Substitutions in a nanobody against phosphoribosyl-ATP pyrophosphatase

Target, phosphoribosyl-ATP pyrophosphatase from Planctomycetota: MPEDDVLNRLMSEIHNKAAQLPEKSYTTHLIRGGVEKMGAKILEEAAEVVDAAEKSTASDNDHLVYEACDVLYHLWVLLGSRGVTVDDLRRELQRREGTSGLEEKASRKAPDAT

Starting nanobody: EVQLLESGGGEVQPGGSLRLSCAASGFSSDDTTLSWYRQAPGKQREWVSTIDFIDEIDYAESVKGRFTISRDNAKNTLYLQMSSLRAEDTAVYYCARVKDYWYDGAGYVSSWGQGTLVTVKP

Predicted structure:
């Protein structure tokens, strides 16, 4: 089941490339550039997503989807180069689902005198 | 915004030379695959040459030995030096930004320039 998830497969491939650093690999090029290069690419692709969304129409989101996947890929490279897994991300998002920030704060009200 | 702007096209005699330029903005050229394509009248756009993100270069067989691709990352500019030009090289030449697939497969063209016309006179 997790092996069939394309996002897991992408992260596993990035972990493999971080360990092997194959020549003529764009992922290796990014990893060798460090957090500074990987971060710059994430920001560049994020700006391109915004541009694509502004140009999209109700019947044509293909370019927006491509740009969004480019952001996901570059984010996965940075995270994967640090050994982060998709399960790490799921656990954090699941933690947030189980606890509303507003509901949690409300239940922790300042102590009552009573 | 990503923009690609070609220049340097014109009319030339057979056997002549031209240098095309493509000024890039909105992204850094030094970690990007950049390509030249061309489209002759009445034909489909065809690949000419690529310089990839690690400066590996490839050419279509029809131009190999006559065309040279290069880039100047300080100027964010891609070049195509064309020599020994022939009538069949007459086309609109397009600069293209290519985004590679995650597995180092073929990429896709994410952005095109407007094109610059090269005419090789008879």
């Amino acid at each position: 089941m997790p092996e069939d998830d394309v996002l897991n497969r992408l992260m596993s491939e990035i972990h493999n490339k971080a360990a092997q650093l194959p020549e003529k690999s764009y992922t290796t090029h990014l990893i060798r550039g460090g957090v500074e290069k990987m971060g710059a690419k994430i920001l560049e692709e994020a700006a391109e997503v915004v541009d694509a969304a502004e140009k999209s129409t109700a019947s044509d989101n293909d370019h927006l989807v491509y740009e969004a996947c480019d952001v996901l890929y570059h984010l996965w490279v940075l995270l994967g180069s640090r050994g982060v897994t998709v399960d790490d991300l799921r656990r954090e998002l699941q933690r947030r689902e189980g606890t509303s920030g507003l509901e949690e704060k409300a239940s922790r009200k300042a102590p009552d005198a009573t | 915004e990503v923009q690609l702007l070609e220049s340097g096209g014109g009319e030339v005699q057979p056997g002549g030379s031209l240098r095309l330029s493509c000024a890039a903005s909105g992204f850094s050229s030094d970690d990007t695959t950049l390509s030249w394509y061309r489209q002759a009248p009445g034909k489909q756009r065809e690949w000419v040459s690529t310089i990839d993100f690690i400066d590996e270069i490839d050419y279509a067989e029809s131009v190999k030995g006559r065309f040279t691709i290069s880039r100047d990352n300080a100027k964010n500019t891609l070049y195509l030096q064309m020599s020994s030009l022939r009538a069949e090289d007459t086309a609109v030449y397009y600069c293209a930004r290519v985004k590679d697939y995650w597995y180092d497969g073929a990429g896709y063209v994410s952005s095109w320039g407007q094109g610059t016309l090269v005419t090789v006179k008879p």

The site is largely helical, with an acidic group (target Glu44, Glu45, Glu48, Glu67 and Asp70) and a patch formed by target Lys24, Ser25, Tyr26 and His29. Initially, the binder's CDR3 meets the acidic group and CDR2 covers the patch. Numbering is sequential along each chain, not by an antibody scheme. Each variant is made from and compared with the parent, the best design so far. All structures and binding effects are computed and would need confirming by experiment.

1. Here F53Y keeps predicted binding about steady. In CDR2, Tyr53 rests against target Ser25, Tyr26 and His29 as Phe53 does, and adds hydrogen bonds to the backbone of the first two. These bring no clear benefit, and the parent stays.

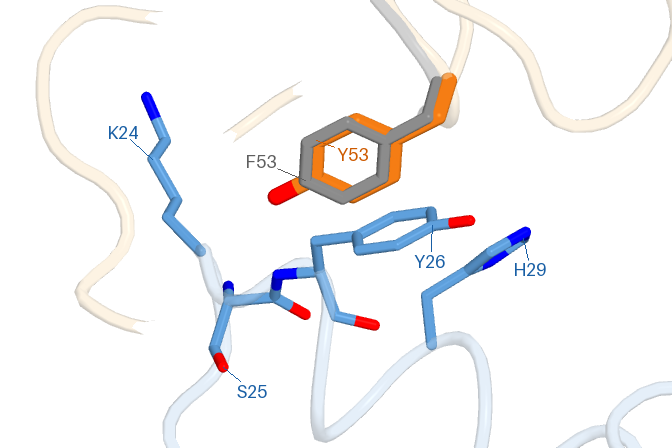
F53Y with target Lys24, Ser25, Tyr26 and His29, showing the old side chain in gray, the new one in orange and target residues in blue. Here and below, any dashes link polar atoms that lie close in one sampled model; the description keeps to bonds found in a majority of the models.

2. After S28D, the predicted affinity is about the same. Either side chain at this CDR1 position only grazes target Glu44, and the aspartate approaches target Lys41 without forming a salt bridge. Ser28 is retained.

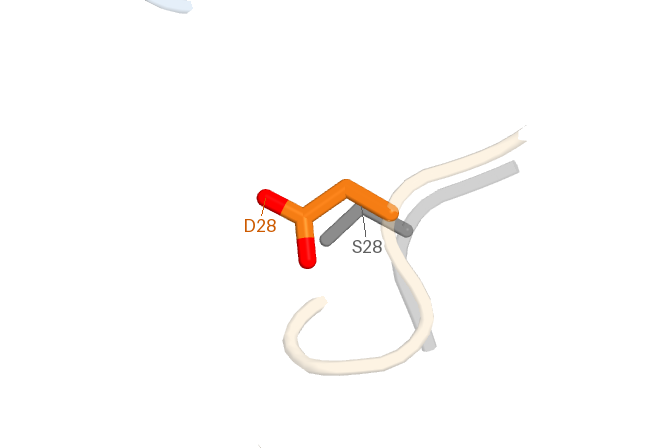
S28D, with no target residue near enough to be drawn.

3. For Y103G, predicted binding holds roughly steady. CDR3 loses the ring that lies against target Glu13, leaving a glycine that skims target Lys17. Binder Tyr101 gains a backbone hydrogen bond to target Tyr73, which may compensate. The parent is unchanged.

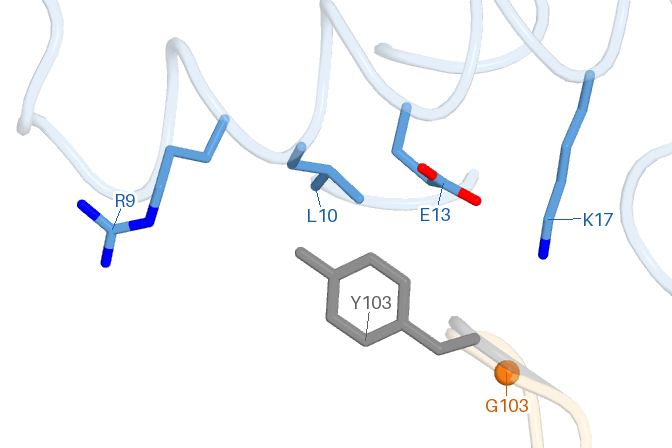
Y103G with target Arg9, Leu10, Glu13 and Lys17.

4. Here R97H/Y108E lowers predicted binding and is set aside. In the parent's CDR3, Arg97 forms salt bridges with target Glu44, Glu45 and Glu48, and Tyr108 hydrogen-bonds to target Asp70. The variant cannot be placed reliably, but losing a positive charge and adding a negative one plausibly suits this acidic surface poorly.

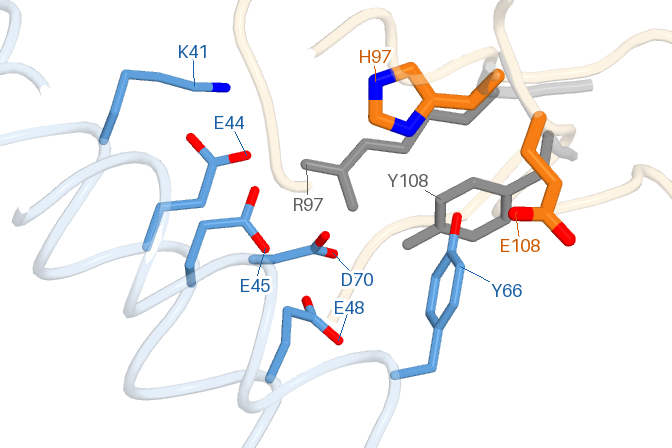
R97H/Y108E with target Lys41, Glu44, Glu45, Glu48, Tyr66 and Asp70.

5. After T32W/R97Y/W102E/Y108W, the computed affinity is far lower, and the parent stays. The substitutions remove the charge of Arg97 and the ring of Trp102, which lies against target Leu10. They also add bulk at positions near target Lys41 and Asp70. No dependable structure emerges, and no single substitution can be blamed.

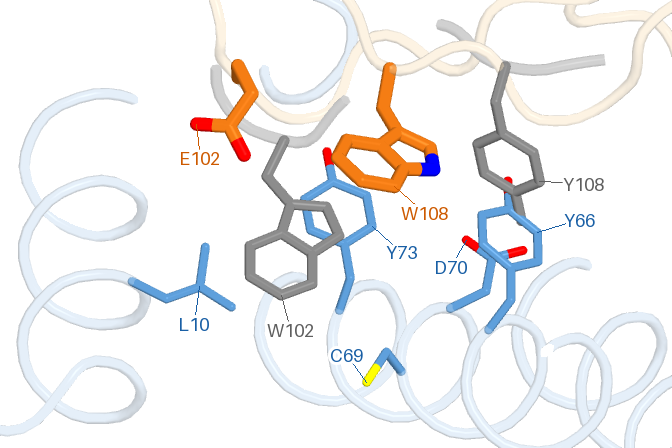
W102E and Y108W with target Leu10, Tyr66, Cys69, Asp70 and Tyr73.

6. For G26I/F27H/D31Y/R97N, predicted binding deteriorates, and the variant is dropped. In the parent's CDR1, Gly26 and Phe27 lightly touch target Glu44, while Asp31 sits against target His29. The new contacts are uncertain. Neutral Asn97 cannot reproduce the arginine's salt bridges, though the CDR1 changes may also contribute.

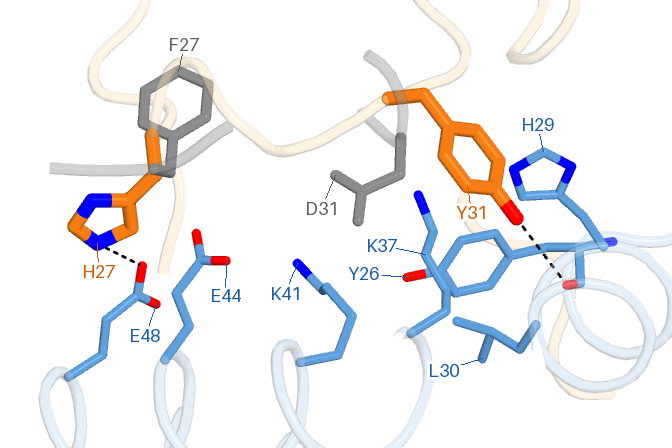
D31Y and F27H with target residues including Tyr26, His29, Lys37 and Glu44.

7. Here F27L/S28D/E56G/R97S lowers expected binding, leaving the binding geometry unresolved and the parent in place. Two substitutions alter CDR1 near target Glu44, and of these S28D is neutral alone. The others remove the charges that pair binder Glu56 with target Lys24 and binder Arg97 with the target glutamates, a likely source of the loss.

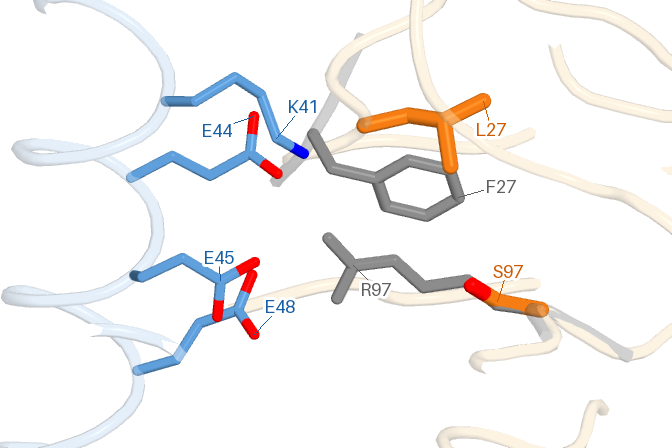
R97S and F27L, laid onto the parent's pose, with target Lys41, Glu44, Glu45 and Glu48.

8. After D52E/F53M, the predicted affinity is far lower, and neither substitution is kept. Binder Asp52 has no persistent target contact, whereas Phe53 covers target Ser25, Tyr26 and His29. Flexible methionine may replace the flat ring poorly, or the longer Glu52 may disturb CDR2. The modelled complex is too uncertain to distinguish these explanations.

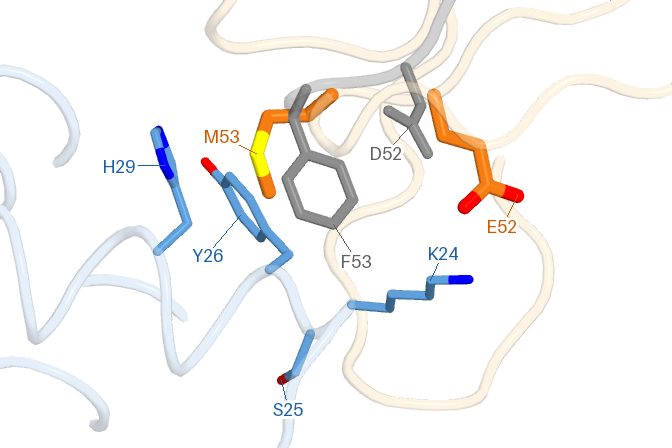
D52E/F53M with target Lys24, Ser25, Tyr26 and His29.

9. For D30N/F53N/D104L/Y108R, computed binding deteriorates, so the parent stands. Binder Asp30 has no stable partner, but the other substitutions remove the Phe53 ring, the Asp104 charge that pairs with target Lys17, and the Tyr108 side chain that bonds to target Asp70. Any of these could matter, and the variant has no reliable placement.

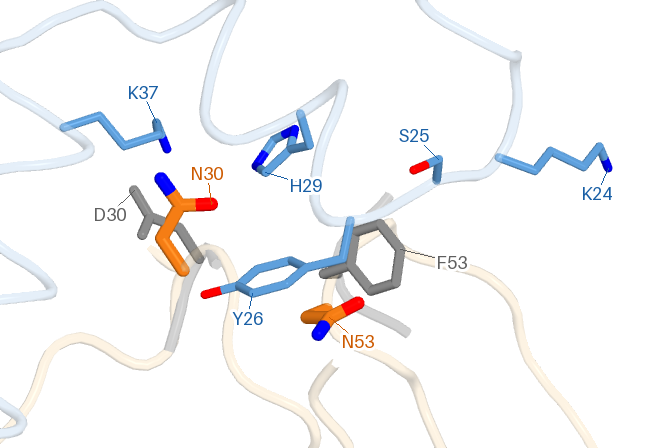
F53N and D30N with target Lys24, Ser25, Tyr26, His29 and Lys37.

10. Here Y108N raises predicted binding, and the variant becomes the parent. The hydrogen bond from Tyr108 to target Asp70 disappears, and the smaller Asn108 makes no lasting contact. The contacts do not explain the gain.

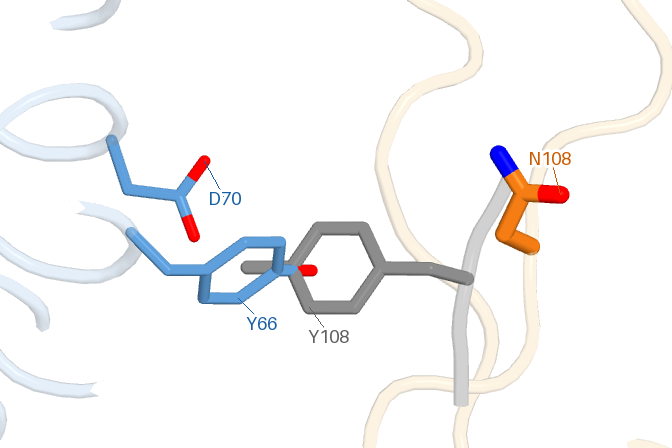
Y108N with target Tyr66 and Asp70.

11. After F53Y/I54E/E56R/N108R, the predicted affinity is higher, and all four substitutions are carried forward. Tyr53 keeps the ring contacts and hydrogen-bonds to the backbone of target Tyr26. Where Ile54 leans on target Lys24 and His29, polar Glu54 keeps the His29 contact and adds a hydrogen bond to it. Arg56 lies against target Lys24 without the former salt bridge, and Arg108 brushes target Tyr66. Elsewhere, binder Tyr101 gains hydrogen bonds to target Tyr66 and Asp70 and packs against the latter. Binder Arg97 loses both its bridge to target Glu45 and its proximity to the like-charged target Lys41. The benefit cannot be assigned to one substitution.

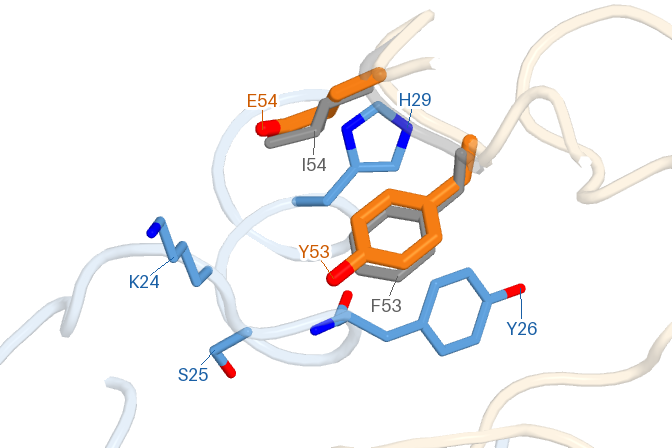
F53Y and I54E with target Lys24, Ser25, Tyr26 and His29.

12. For D100L/D104R, predicted binding deteriorates, and the parent is retained. In CDR3, Asp100 rests on target Tyr26 and Asp104 now grazes target Lys24, but neither replacement holds a contact. Binder Tyr101 lets go of target Asp70, and binder Arg97 again nears target Lys41. These changes may outweigh the restored Arg97 bridge to target Glu45 and a new Tyr53 hydrogen bond to the backbone of target Ser25.

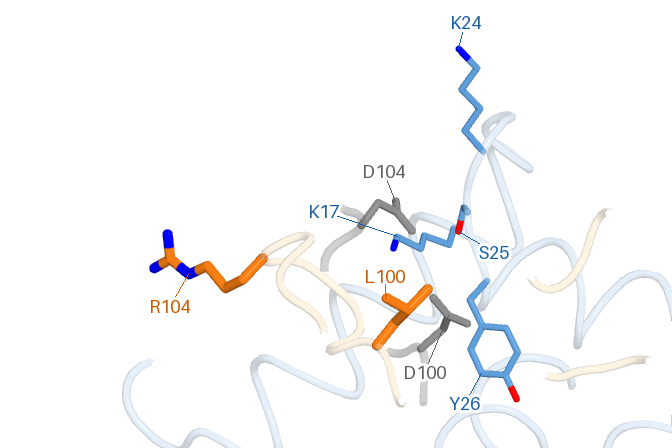
D100L/D104R with target Lys17, Lys24, Ser25 and Tyr26.

13. Here S28D lowers predicted binding and is not kept. Binder position 28 now makes a backbone hydrogen bond to target Glu44 with either side chain, so the aspartate may meet more repulsion than in variant 2. Binder Tyr101 also loses target Asp70 and binder Arg97 approaches target Lys41, although binder Asp104 gains a hydrogen bond to target Ser25. A substitution that is neutral in one parent can thus be costly in another.

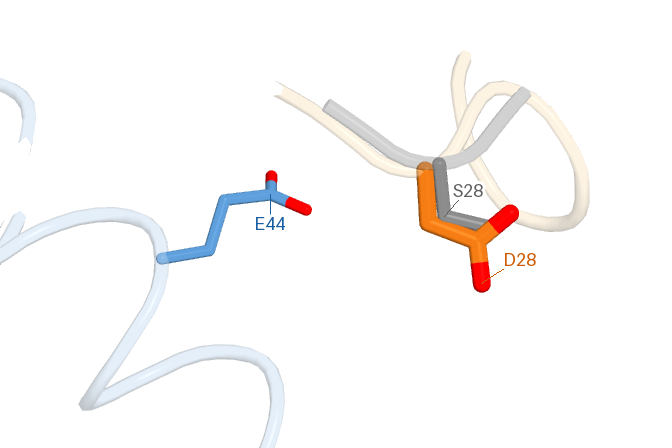
S28D with target Glu44.

14. After D30A/D100H, the computed affinity is higher, making this the new parent. Ala30 gives up a salt bridge to target Lys37, while His100 preserves the packing against target Tyr26. Binder Asp31 now settles against target Lys37, binder Thr32 hydrogen-bonds to target Lys41, and binder Trp102 reaches target Glu13. Removing two negative charges may help at a partly acidic site, but the substitutions are not tested separately.

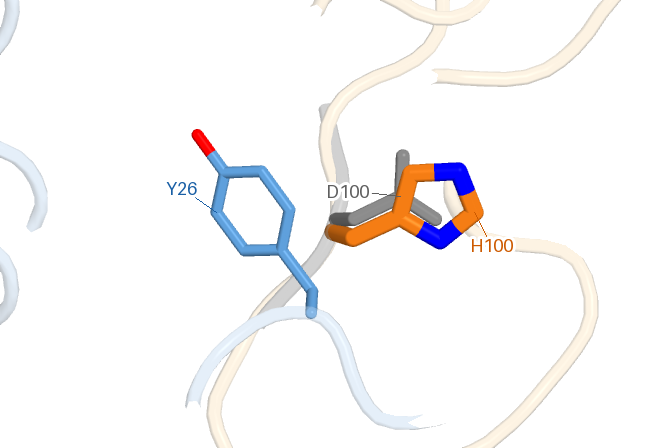
D100H with target Tyr26.

15. For Y53F/R97K/V98L/W102G, predicted binding deteriorates, and the parent stays. Lys97 preserves the salt bridge to target Glu48, and neither residue at position 98 engages the target steadily. Phe53 keeps its packing but loses the hydrogen bond to target Tyr26. Gly102 forfeits the tryptophan's contacts with target Leu10, Glu13 and Tyr73 and its backbone hydrogen bond to target Lys17. Binder Tyr101 and Tyr103 gain packing against target Tyr66 and Leu10, respectively, but Tyr101 loses its hydrogen bond to target Asp70. Removal of the large indole ring is a plausible main cause, though it is not isolated.

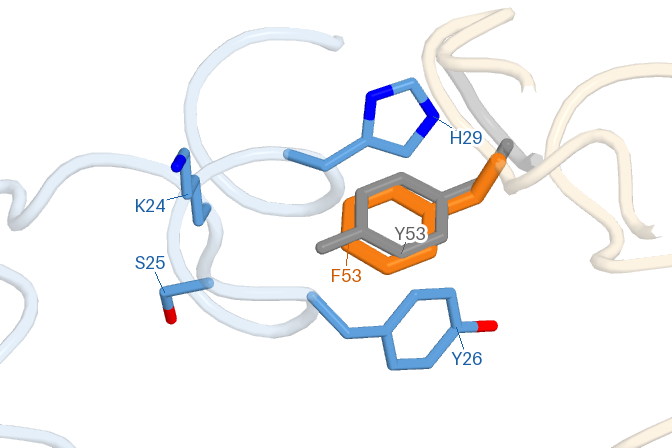
Y53F with target Lys24, Ser25, Tyr26 and His29.

16. Here Y53D/D104F greatly lowers predicted binding and is discarded. A small charged side chain replaces the ring that covers target Ser25, Tyr26 and His29, and Phe104 cannot make the parent's salt bridge to target Lys17. Both losses may contribute, but the variant's position on the target is uncertain.

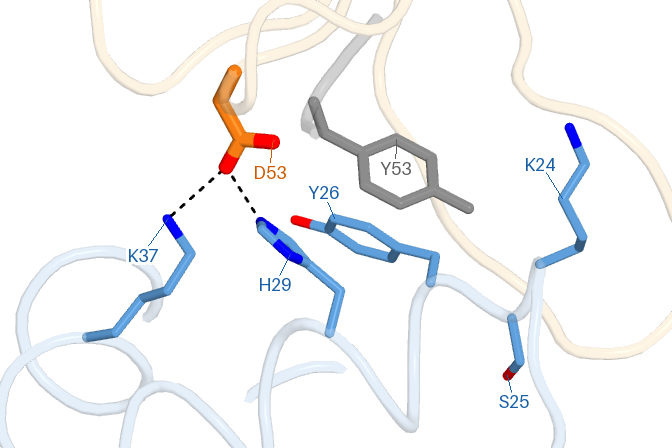
Y53D with target Lys24, Ser25, Tyr26, His29 and Lys37.

The best design overall is variant 14, which carries D30A/F53Y/I54E/E56R/D100H/Y108R. It is predicted to bind far better than the start, and its interface is modelled with confidence.

Final nanobody: EVQLLESGGGEVQPGGSLRLSCAASGFSSADTTLSWYRQAPGKQREWVSTIDYEDRIDYAESVKGRFTISRDNAKNTLYLQMSSLRAEDTAVYYCARVKHYWYDGAGRVSSWGQGTLVTVKP

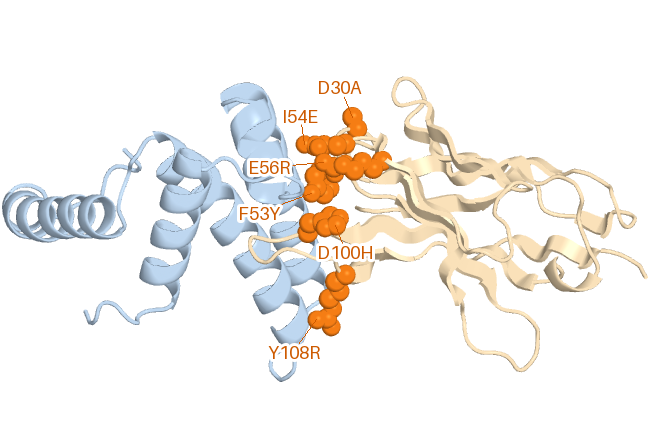
The final complex, with the target in pale blue, the binder in pale orange and side chains that differ from the start as orange spheres.

The predictions favor positive side chains facing the target's acidic group. Binder Arg97 pairs with target Glu48, and binder Lys99, which is never varied, pairs with target Glu45, Glu48, Glu67 and Asp70. They also favor an aromatic ring, phenylalanine or tyrosine, at binder position 53 over target Ser25, Tyr26 and His29, with a hydrogen-bonding neighbor at 54 in the best design. In CDR3, the favored arrangement has Trp102 against target Leu10, Glu13 and Tyr73, Tyr101 bonded to target Asp70, and Asp104 paired with target Lys17. At binder position 108, asparagine is preferred to tyrosine, and arginine is accommodated.

The predictions argue against an aspartate at binder position 28 once its backbone bonds to target Glu44. They also disfavor variants that remove the positive charge at 97, the ring at 53 or 102, or the negative charge at 104, although each of these inferences rests on several substitutions made together.